User: The target is a DUF6894 domain-containing protein from the Rhizobium/Agrobacterium group: MTRYFFQIRRGGVTITDEEGDEFDSIDEAHANAIRAVRELLAARIKNGAMILDEHMEIRDETGALVVAVSFHDVIKRHLGR

The starting binder is an antibody Fv: VH: DVQLQESGPSLVKPSQTLSLTCSVTGDGPSKAVPSWIRKFPGNRLEYMGYVLSLGWADYNPSLKSRISITRDTSKNQYYLDLNSVTTEDTATYYCANVLGDYWGQGTLVTVSA VL: DIVLTQSPATLSVTPGNSVSLSCRASQSVGNVLHWYQQKSHESPRLLIKAASIRLSGIPSRFSGSGSGTDFTLSINSVETEDFGMYFCQQRDYLPWTFGGGTKLEIK

Computed backbone of the complex, before any changes:
């Protein structure tokens, strides 16, 4: 179990995750981030808001940026081609 | 305890693809996520990239047009392909856990005609 | 990319004396800076994470300090086993970048 933190970068603004959550692997933490981004995107669409290209950053306990999930990249995976 | 080991050819000709394998063994190998790092002559280290199981990858932008990292989770193996190599790609190639705590022994790859 | 400049490039020291190695970042990386040691014919070994947190098993003569752009690795009473290369790495931004290294050698 390793604690990972999920923060959102929107332009120059960062919304931090002070609690974090524990996962067996970064793969599981990444899957959690993808689900969270999907929920945020669904809420944006439901409320008629623009979907801006924000990133959900996964950081470890040292603060190291391990992966950044682009909201636009998540949407692109749901577009048929 | 996790062990990482690089394998592949030690000599590659210019314009070819350099292909290496990182094998993860030991206790709980599925918890390690190897990244690739190379060390050039003259001691310069360069982060190359890593891949996650959901088809996501992070690549150093300096390599993004030439690099592909893939994985076979059933074998706990991670594969580096670097296309169109030149002599400037001569380096010692390491795989290391993303967190930096475990490193393979490294493999020297020489790109020469 | 964030550039890390390590100085000096080479540091000659007599065992028993203390040294400090410098790492300067081109922009703030908070405290998300790691230090590695690499001895001849070995792989890098992580010594210090997050600027000042020593990993388990690393001797207490190693310590790290700094934040923002200026960081220091200190080795009190250098031992013969400490000679080799030392690299800093920032992990606050992707791509992660390393410094050019400092060679610690016997005087």
């Amino acid at each position: 179990m390793t604690r990972y933190f999920f923060q959102i970068r929107r332009g120059g603004v960062t919304i931090t995750d002070e609690e974090g959550d524990e996962f067996d692997s970064i793969d599981e933490a990444h899957a959690n981030a993808i689900r969270a981004v999907r929920e945020l995107l669904a809420a944006r669409i439901k409320n008629g808001a623009m979907i801006l290209d924000e990133h959900m950053e996964i950081r470890d306990e040292t603060g190291a940026l391990v992966v950044a999930v682009s909201f636009h990249d998540v949407i692109k995976r749901h577009l048929g081609r | 305890d996790v062990q990482l080991q690089e394998s592949g050819p030690s000599l590659v000709k210019p314009s070819q693809t350099l292909s290496l394998t990182c094998s993860v063994t030991g206790d709980g190998p599925s918890k390690a996520v190897p990244s690739w790092i190379r060390k050039f002559p003259g001691n310069r280290l360069e982060y190359m990239g890593y891949v996650l199981s959901l088809g996501w990858a992070d690549y150093n932008p300096s390599l993004k047009s030439r690099i592909s990292i893939t994985r076979d989770t059933s074998k706990n193996q991670y594969y580096l392909d670097l296309n169109s190599v030149t002599t400037e790609d001569t380096a010692t190639y390491y795989c290391a856990n993303v967190l930096g705590d475990y490193w393979g022994q490294g493999t020297l790859v020489t790109v020469s005609a | 990319d964030i550039v890390l400049t390590q100085s000096p490039a080479t540091l000659s020291v007599t065992p028993g004396n203390s040294v400090s190695l410098s790492c300067r970042a081109s922009q703030s990386v908070g405290n998300v800076l790691h230090w590695y040691q690499q001895k001849s014919h070995e792989s890098p070994r992580l010594l210090i994470k997050a600027a000042s947190i020593r990993l388990s098993g690393i001797p207490s003569r190693f310590s790290g300090s700094g934040s923002g752009t200026d960081f220091t690795l200190s080795i009190n009473s250098v031992e013969t086993e400490d000679f080799g290369m030392y690299f800093c790495q920032q992990r606050d931004y992707l791509p992660w970048t390393f410094g050019g290294g400092t060679k610690l050698e016997i005087k």

Where do they meet?

Advisor: Predictions, rather than measurements, supply every structure and outcome here. The heavy chain covers a helical surface that includes target Ile26, Asp27, His30 and Arg77, while the light chain lies along the loop and strands from target Arg59 to Val66. Numbering is sequential along each chain. Binder residues are marked heavy-chain or light-chain, and the rest belong to the target.

User: Is the binder worse than the parent sequence with asparagine in place of light-chain Leu94, which rests against target Leu65 from CDR-L3?

Advisor: Yes, it is predicted to bind worse. Asparagine hardly reaches Leu65, and its polar amide is probably a poor partner for that nonpolar side chain. The parent sequence changes only when a mutant beats it, so leucine stays.

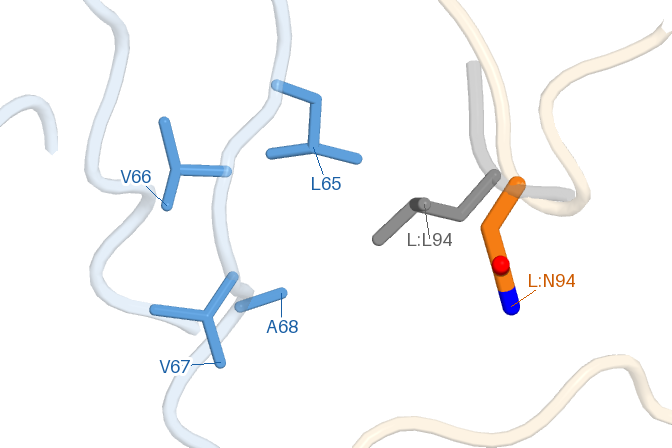
Asparagine (orange) replaces light-chain Leu94 (gray), with target Leu65 to Ala68 in blue. These views use one predicted model apiece and draw its polar contacts as dashes; the text goes by what most predictions agree on, which may be fewer bonds.

User: Take histidine in place of heavy-chain Leu52 and glutamine in place of light-chain Ala50. Is that mutant tighter or looser?

Advisor: The CDR-H2 leucine contacts Ile26, His30 and Val67, and the CDR-L2 alanine touches Thr62. The mutant is predicted to be looser. Histidine loses Ile26, and although glutamine keeps Thr62, light-chain Lys49 lets go of it. Heavy-chain Ser53 gains packing against Asp27, apparently too little to compensate.

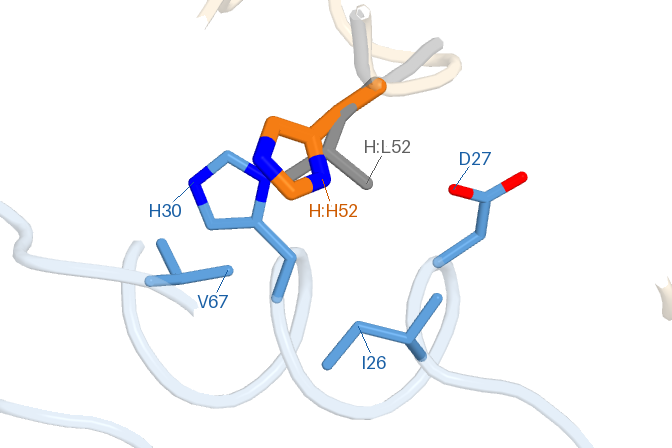
Histidine replaces heavy-chain Leu52 near target Ile26, Asp27, His30 and Val67.

User: Does tryptophan in place of light-chain Leu94, the neighbor of target Leu65, help or hurt?

Advisor: It hurts predicted binding. Despite its size, tryptophan only grazes Leu65, though heavy-chain Ser53 adds packing against Asp27. Shape seems to matter here as well as hydrophobicity.

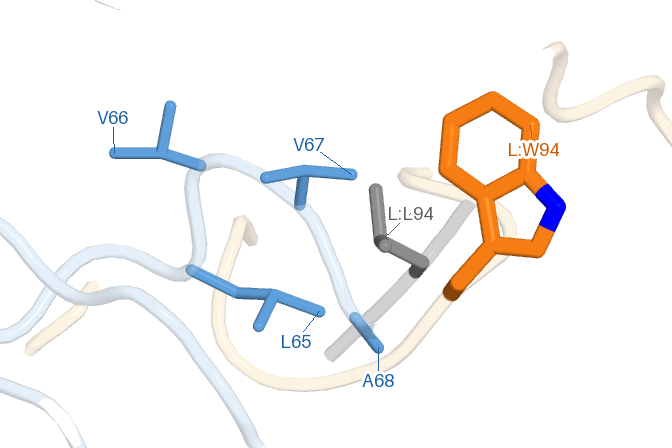
Tryptophan replaces light-chain Leu94 beside target Leu65 to Ala68.

User: Heavy-chain Leu52 sits among target Ile26, His30 and Val67. True or false: glutamine in its place would boost affinity.

Advisor: False; predicted affinity falls sharply. No reliable pose emerges, so there are no new contacts to interpret. A polar amide may be costly to bury in this largely nonpolar patch.

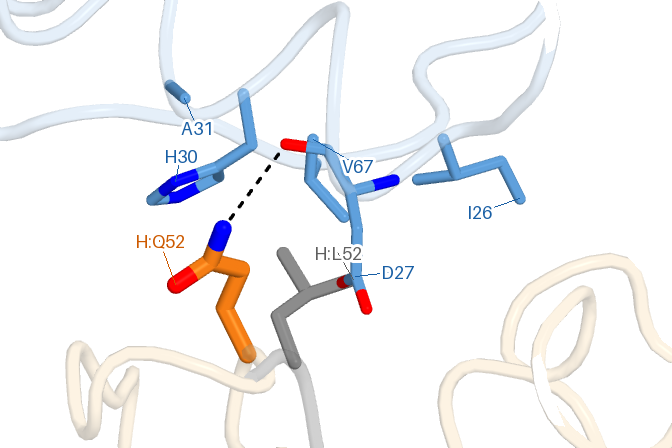
Glutamine replaces heavy-chain Leu52, shown with target Ile26, His30 and Val67.

User: Would histidine alone in place of heavy-chain Leu52, at that same patch, make a stronger or weaker binder?

Advisor: Much weaker in the prediction, again without a dependable pose and perhaps again because of polarity. The earlier double mutant suffers less, which suggests that light-chain Gln50 softens the damage, though the contacts do not show how.

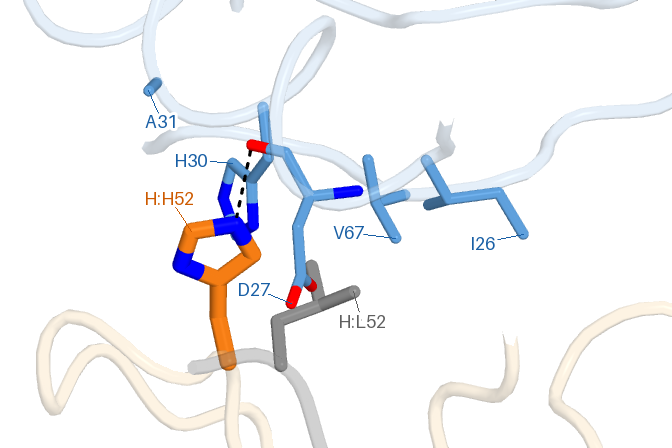
Histidine replaces heavy-chain Leu52, shown with target Ile26, His30, Ala31 and Val67.

User: Is the binder worse with threonine in place of light-chain Arg91?

Advisor: This CDR-L3 arginine leans on Ala64 and shares a backbone-to-backbone hydrogen bond with Leu65. Yes, the mutant is expected to bind worse. Threonine keeps the bond, which needs no particular side chain, but loses Ala64, probably for lack of reach. A new salt bridge from light-chain Lys49 to Asp60 does not make up the difference.

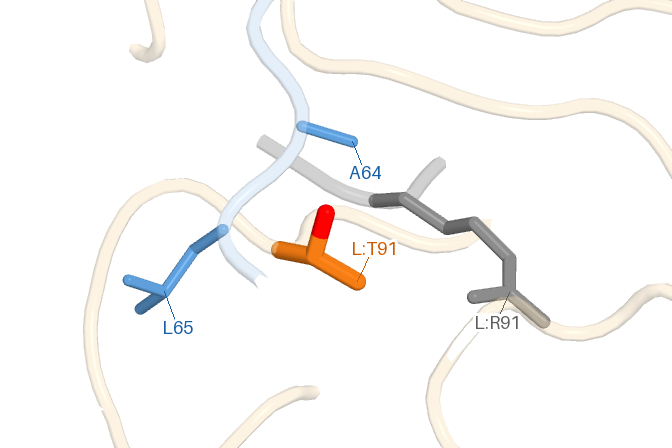
Threonine replaces light-chain Arg91 beside target Ala64 and Leu65.

User: With glycine in place of heavy-chain Leu52 and asparagine in place of heavy-chain Ser53, is binding tighter or looser?

Advisor: The leucine covers Ile26, His30 and Val67, while the serine backbone hydrogen-bonds to Asp27. Modelled binding is looser. Glycine merely brushes Asp27 and His30, and heavy-chain Trp56 loses His30. Asparagine hydrogen-bonds to Asp27 and His30 and touches Ala31, and heavy-chain Val33 and Val98 add contacts. The missing leucine plausibly outweighs these gains, but neither mutation is isolated.

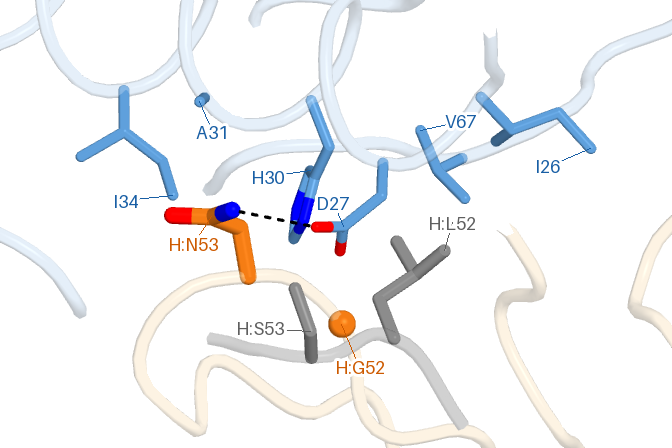
Glycine and asparagine replace heavy-chain Leu52 and Ser53 near target Asp27, His30 and Ala31.

User: Heavy-chain Ser53 meets target Asp27 through its backbone. Does histidine in its place help or hurt?

Advisor: It helps predicted binding, and this mutant becomes the parent sequence. Histidine keeps that hydrogen bond, adds one to the backbone of Asp27, and lies against Asp27 and Ala31. Its ring probably covers helix surface that serine cannot reach. Some contacts elsewhere also differ in the new parent sequence.

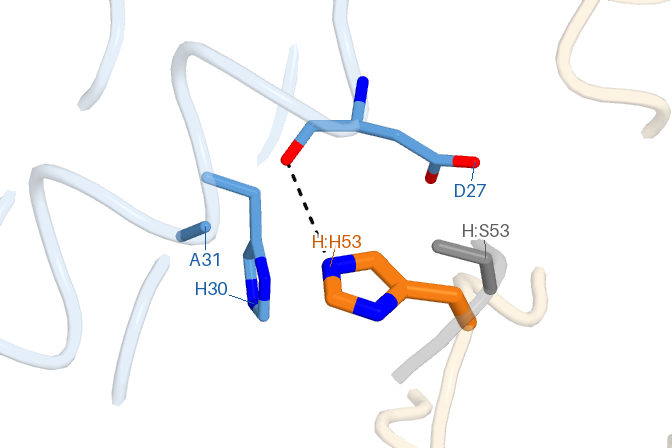
Histidine replaces heavy-chain Ser53 beside target Asp27, His30 and Ala31.

User: True or false: asparagine in place of heavy-chain Trp56 would raise affinity.

Advisor: This CDR-H2 tryptophan spans His30, Ile34, Asp73, Val74 and Arg77. False; computed affinity drops steeply. Asparagine retains only His30, and hydrogen bonds from heavy-chain Leu54 to Arg77 and from the light-chain Arg91 side chain to Leu65 disappear. A small amide presumably cannot bridge the helices as the broad indole ring does.

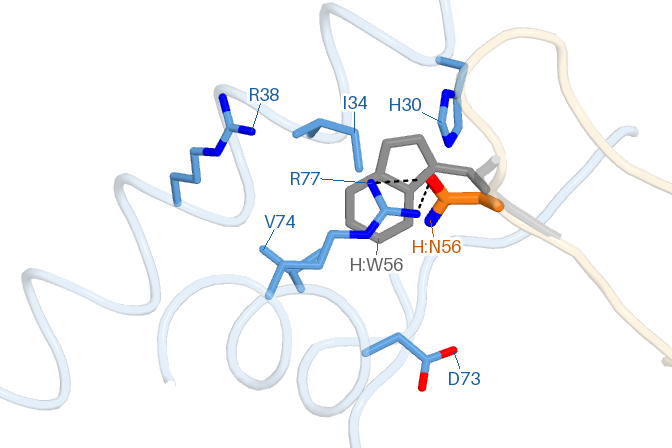
Asparagine replaces heavy-chain Trp56 near target His30, Ile34, Val74 and Arg77.

User: Would isoleucine in place of heavy-chain Leu52, plus phenylalanine in place of light-chain Leu94, give a stronger or weaker binder?

Advisor: The first leucine now contacts His30 and Val67, and the second Leu65. The predicted binder is much weaker. Isoleucine keeps both partners and adds Asp27, but phenylalanine scarcely meets Leu65, and heavy-chain Tyr50 loses a hydrogen bond to Ala68. Poorer fit along the strand is a possible cause, and either mutation could contribute.

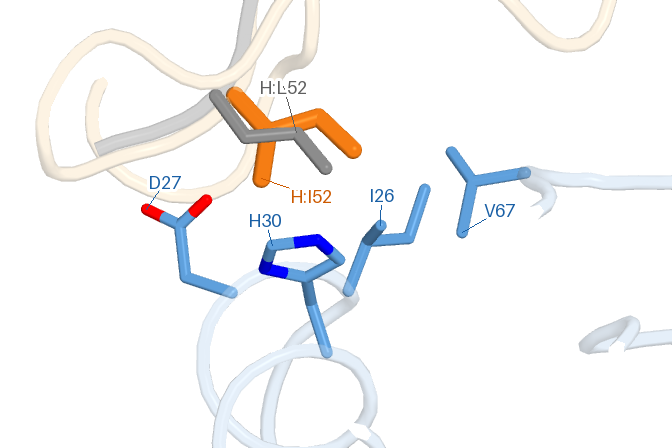
Isoleucine replaces heavy-chain Leu52 near target Asp27, His30 and Val67.

User: Is the binder worse with tyrosine in place of light-chain Arg91 and lysine in place of light-chain Asp92?

Advisor: The arginine hydrogen-bonds to the Leu65 backbone, and the aspartate holds Arg59 through a salt bridge and a backbone hydrogen bond. Yes, predicted binding is far worse, and the pose is too uncertain to read. Lysine near Arg59 could turn attraction into repulsion, but its effect cannot be separated from tyrosine's.

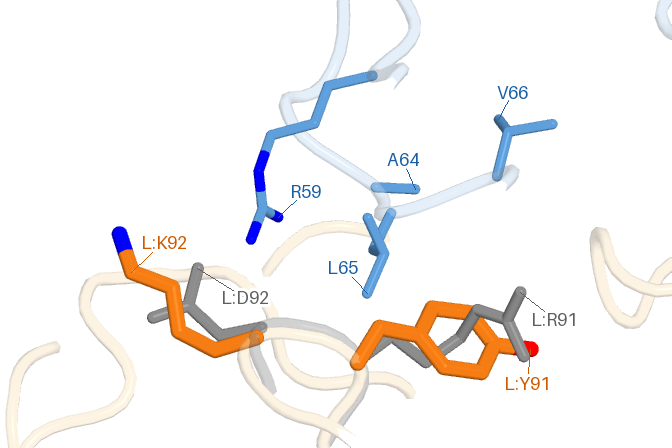
Tyrosine and lysine replace light-chain Arg91 and Asp92, shown with target Arg59, Ala64 and Leu65.

User: Light-chain Leu94 still rests on target Leu65. Is the mutant with glycine in its place tighter or looser?

Advisor: Far looser, as modelled. Little contact with Leu65 remains, and light-chain Arg91 loses its side-chain hydrogen bond to that residue. Glycine removes packing surface and may also make the loop too flexible.

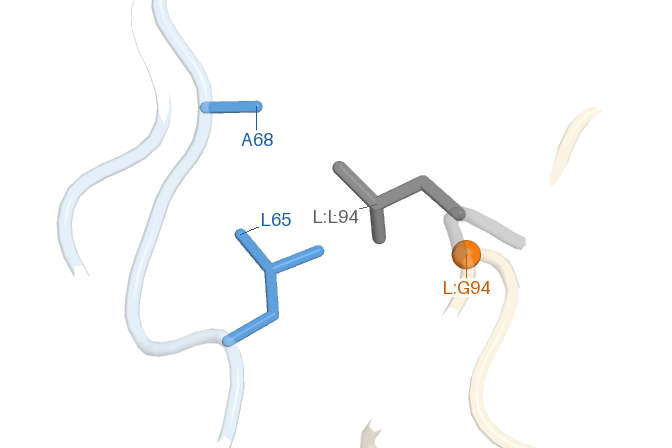
Glycine replaces light-chain Leu94 near target Leu65 and Ala68.

User: Does aspartate in place of light-chain Tyr93 help or hurt?

Advisor: This CDR-L3 tyrosine lies against Arg9. The mutation does neither: predicted binding is about the same, so tyrosine stays. Aspartate gives up Arg9 and sits near the similarly charged Glu57. Light-chain Arg91 loses a hydrogen bond to Leu65, while heavy-chain Leu99 gains contact with Ile26, which may offset the losses.

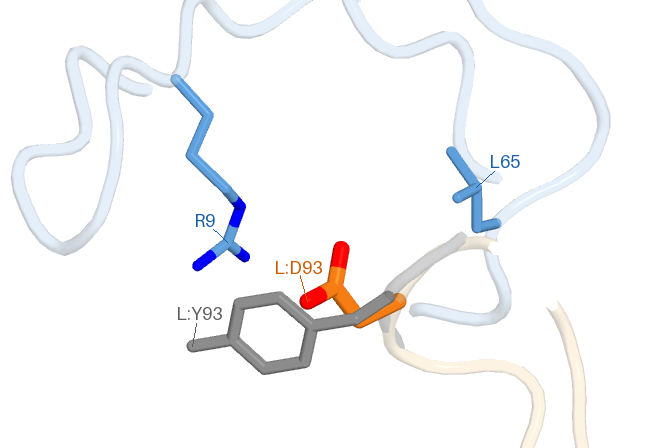
Aspartate replaces light-chain Tyr93 near target Arg9 and Leu65.

User: Heavy-chain Trp56 bridges the target helices, and light-chain Tyr93 touches Arg9. True or false: glutamate in place of the former and tryptophan in place of the latter would boost affinity.

Advisor: False; expected affinity goes down. Glutamate keeps His30 and forms a salt bridge with Arg77, but loses Ile34, Asp73 and Val74. The new tryptophan touches Arg9 and Leu65. The pose shifts, with heavy-chain Tyr50 bonding to Val66 instead of Ala68 and heavy-chain Leu54 releasing Arg77. The new contacts seem not to repay the lost helix packing.

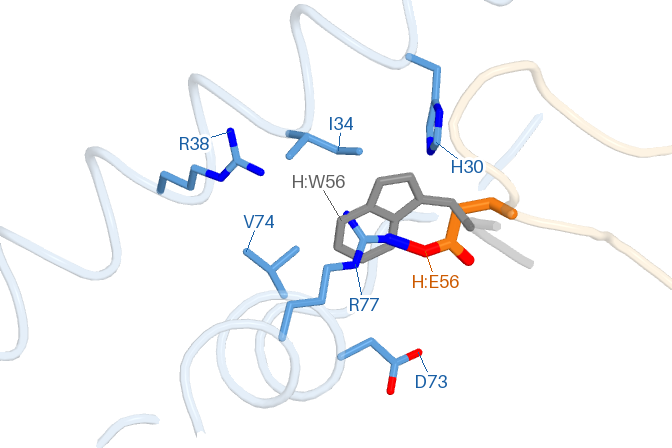
Glutamate replaces heavy-chain Trp56 near target His30, Ile34, Val74 and Arg77.

User: Would you call the binder stronger or weaker with glutamate in place of heavy-chain His53 and phenylalanine in place of light-chain Trp96?

Advisor: The histidine hydrogen-bonds to Asp27 and touches it and Ala31, while the CDR-L3 tryptophan covers Leu65 and Val66. The prediction is stronger, so both mutations enter the parent sequence. Glutamate keeps the backbone bond and packing with Asp27 despite their like charges, phenylalanine retains only Leu65, and heavy-chain Leu99 reaches Ile26. These contacts do not readily explain the gain, and neither mutation can take sole credit.

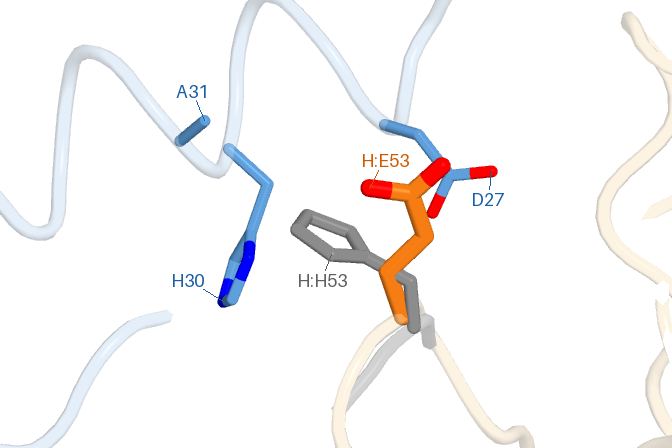
Glutamate replaces heavy-chain His53 beside target Asp27, His30 and Ala31.

User: Is the binder worse than this parent sequence with phenylalanine in place of heavy-chain Tyr50?

Advisor: This CDR-H2 tyrosine sits against Val67 and hydrogen-bonds to the Ala68 backbone. Yes, computed binding is far worse. Phenylalanine keeps Val67 but lacks the hydroxyl for that bond, the likely reason for the drop. Elsewhere, light-chain Arg91 gains Ala64 and light-chain Ile53 loses Thr62.

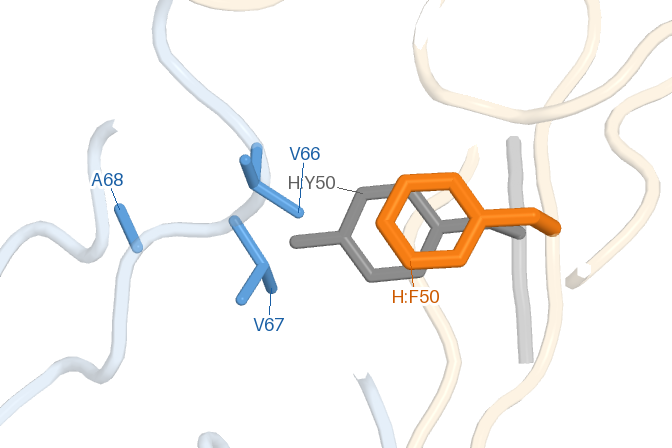
Phenylalanine replaces heavy-chain Tyr50 beside target Val66, Val67 and Ala68.

User: Is the mutant with valine in place of light-chain Leu33 tighter or looser?

Advisor: This CDR-L1 leucine has no consistent contact with the target. The mutant is predicted to be tighter and becomes the parent sequence. Valine has no consistent contact either, so the effect may be indirect, perhaps through the way the loop settles.

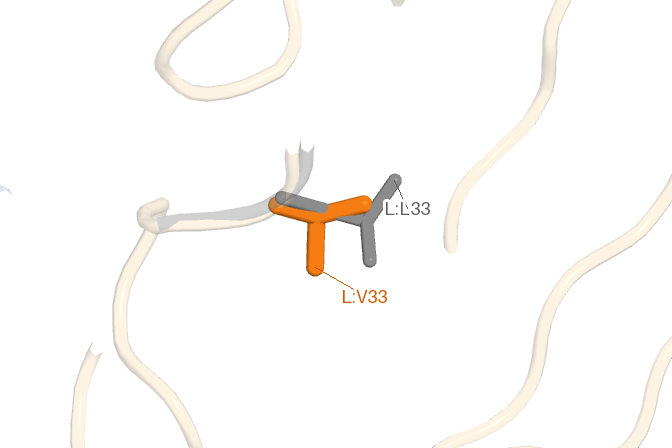
Valine replaces light-chain Leu33, with no target residue close enough to show.

User: Which design is best overall, and what does this target want from a binder?

Advisor: The best has glutamate in place of heavy-chain Ser53, valine in place of light-chain Leu33 and phenylalanine in place of light-chain Trp96. It is predicted to bind far better than the starting design, with a confidently modelled interface.

Its sequence is: VH: DVQLQESGPSLVKPSQTLSLTCSVTGDGPSKAVPSWIRKFPGNRLEYMGYVLELGWADYNPSLKSRISITRDTSKNQYYLDLNSVTTEDTATYYCANVLGDYWGQGTLVTVSA VL: DIVLTQSPATLSVTPGNSVSLSCRASQSVGNVVHWYQQKSHESPRLLIKAASIRLSGIPSRFSGSGSGTDFTLSINSVETEDFGMYFCQQRDYLPFTFGGGTKLEIK

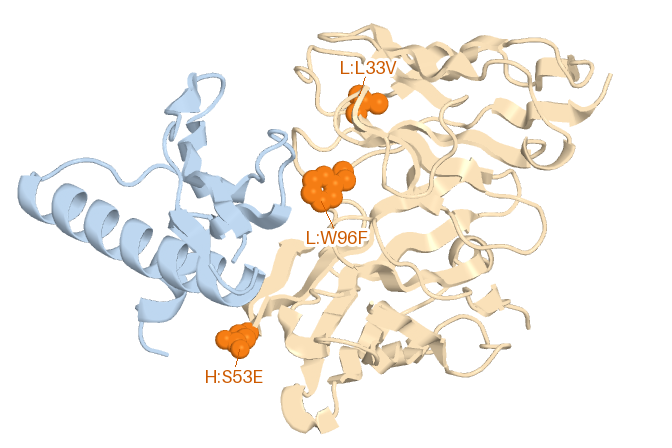
The final complex shows the target in pale blue and the binder in pale orange, with side chains changed from the start as orange spheres.

Against the target helices, the predictions favor leucine at heavy-chain position 52, beside His30 and Val67, and the broad ring of heavy-chain Trp56. Along the loop and strands, they favor the hydroxyl of heavy-chain Tyr50 for the target backbone, light-chain Leu94 for Leu65, and the long side chain of light-chain Arg91. An acid at light-chain position 92 probably suits Arg9 and Arg59, although it is never varied alone.

The room for improvement lies around that core: histidine at heavy-chain position 53, or better, glutamate there together with light-chain Phe96, and then light-chain Val33 behind the interface. Light-chain position 93 tolerates aspartate without benefit. The predictions argue against polar replacements for heavy-chain Leu52 or Trp56, against removing the hydroxyl of heavy-chain Tyr50, and against tiny, polar or bulky aromatic residues in place of light-chain Leu94.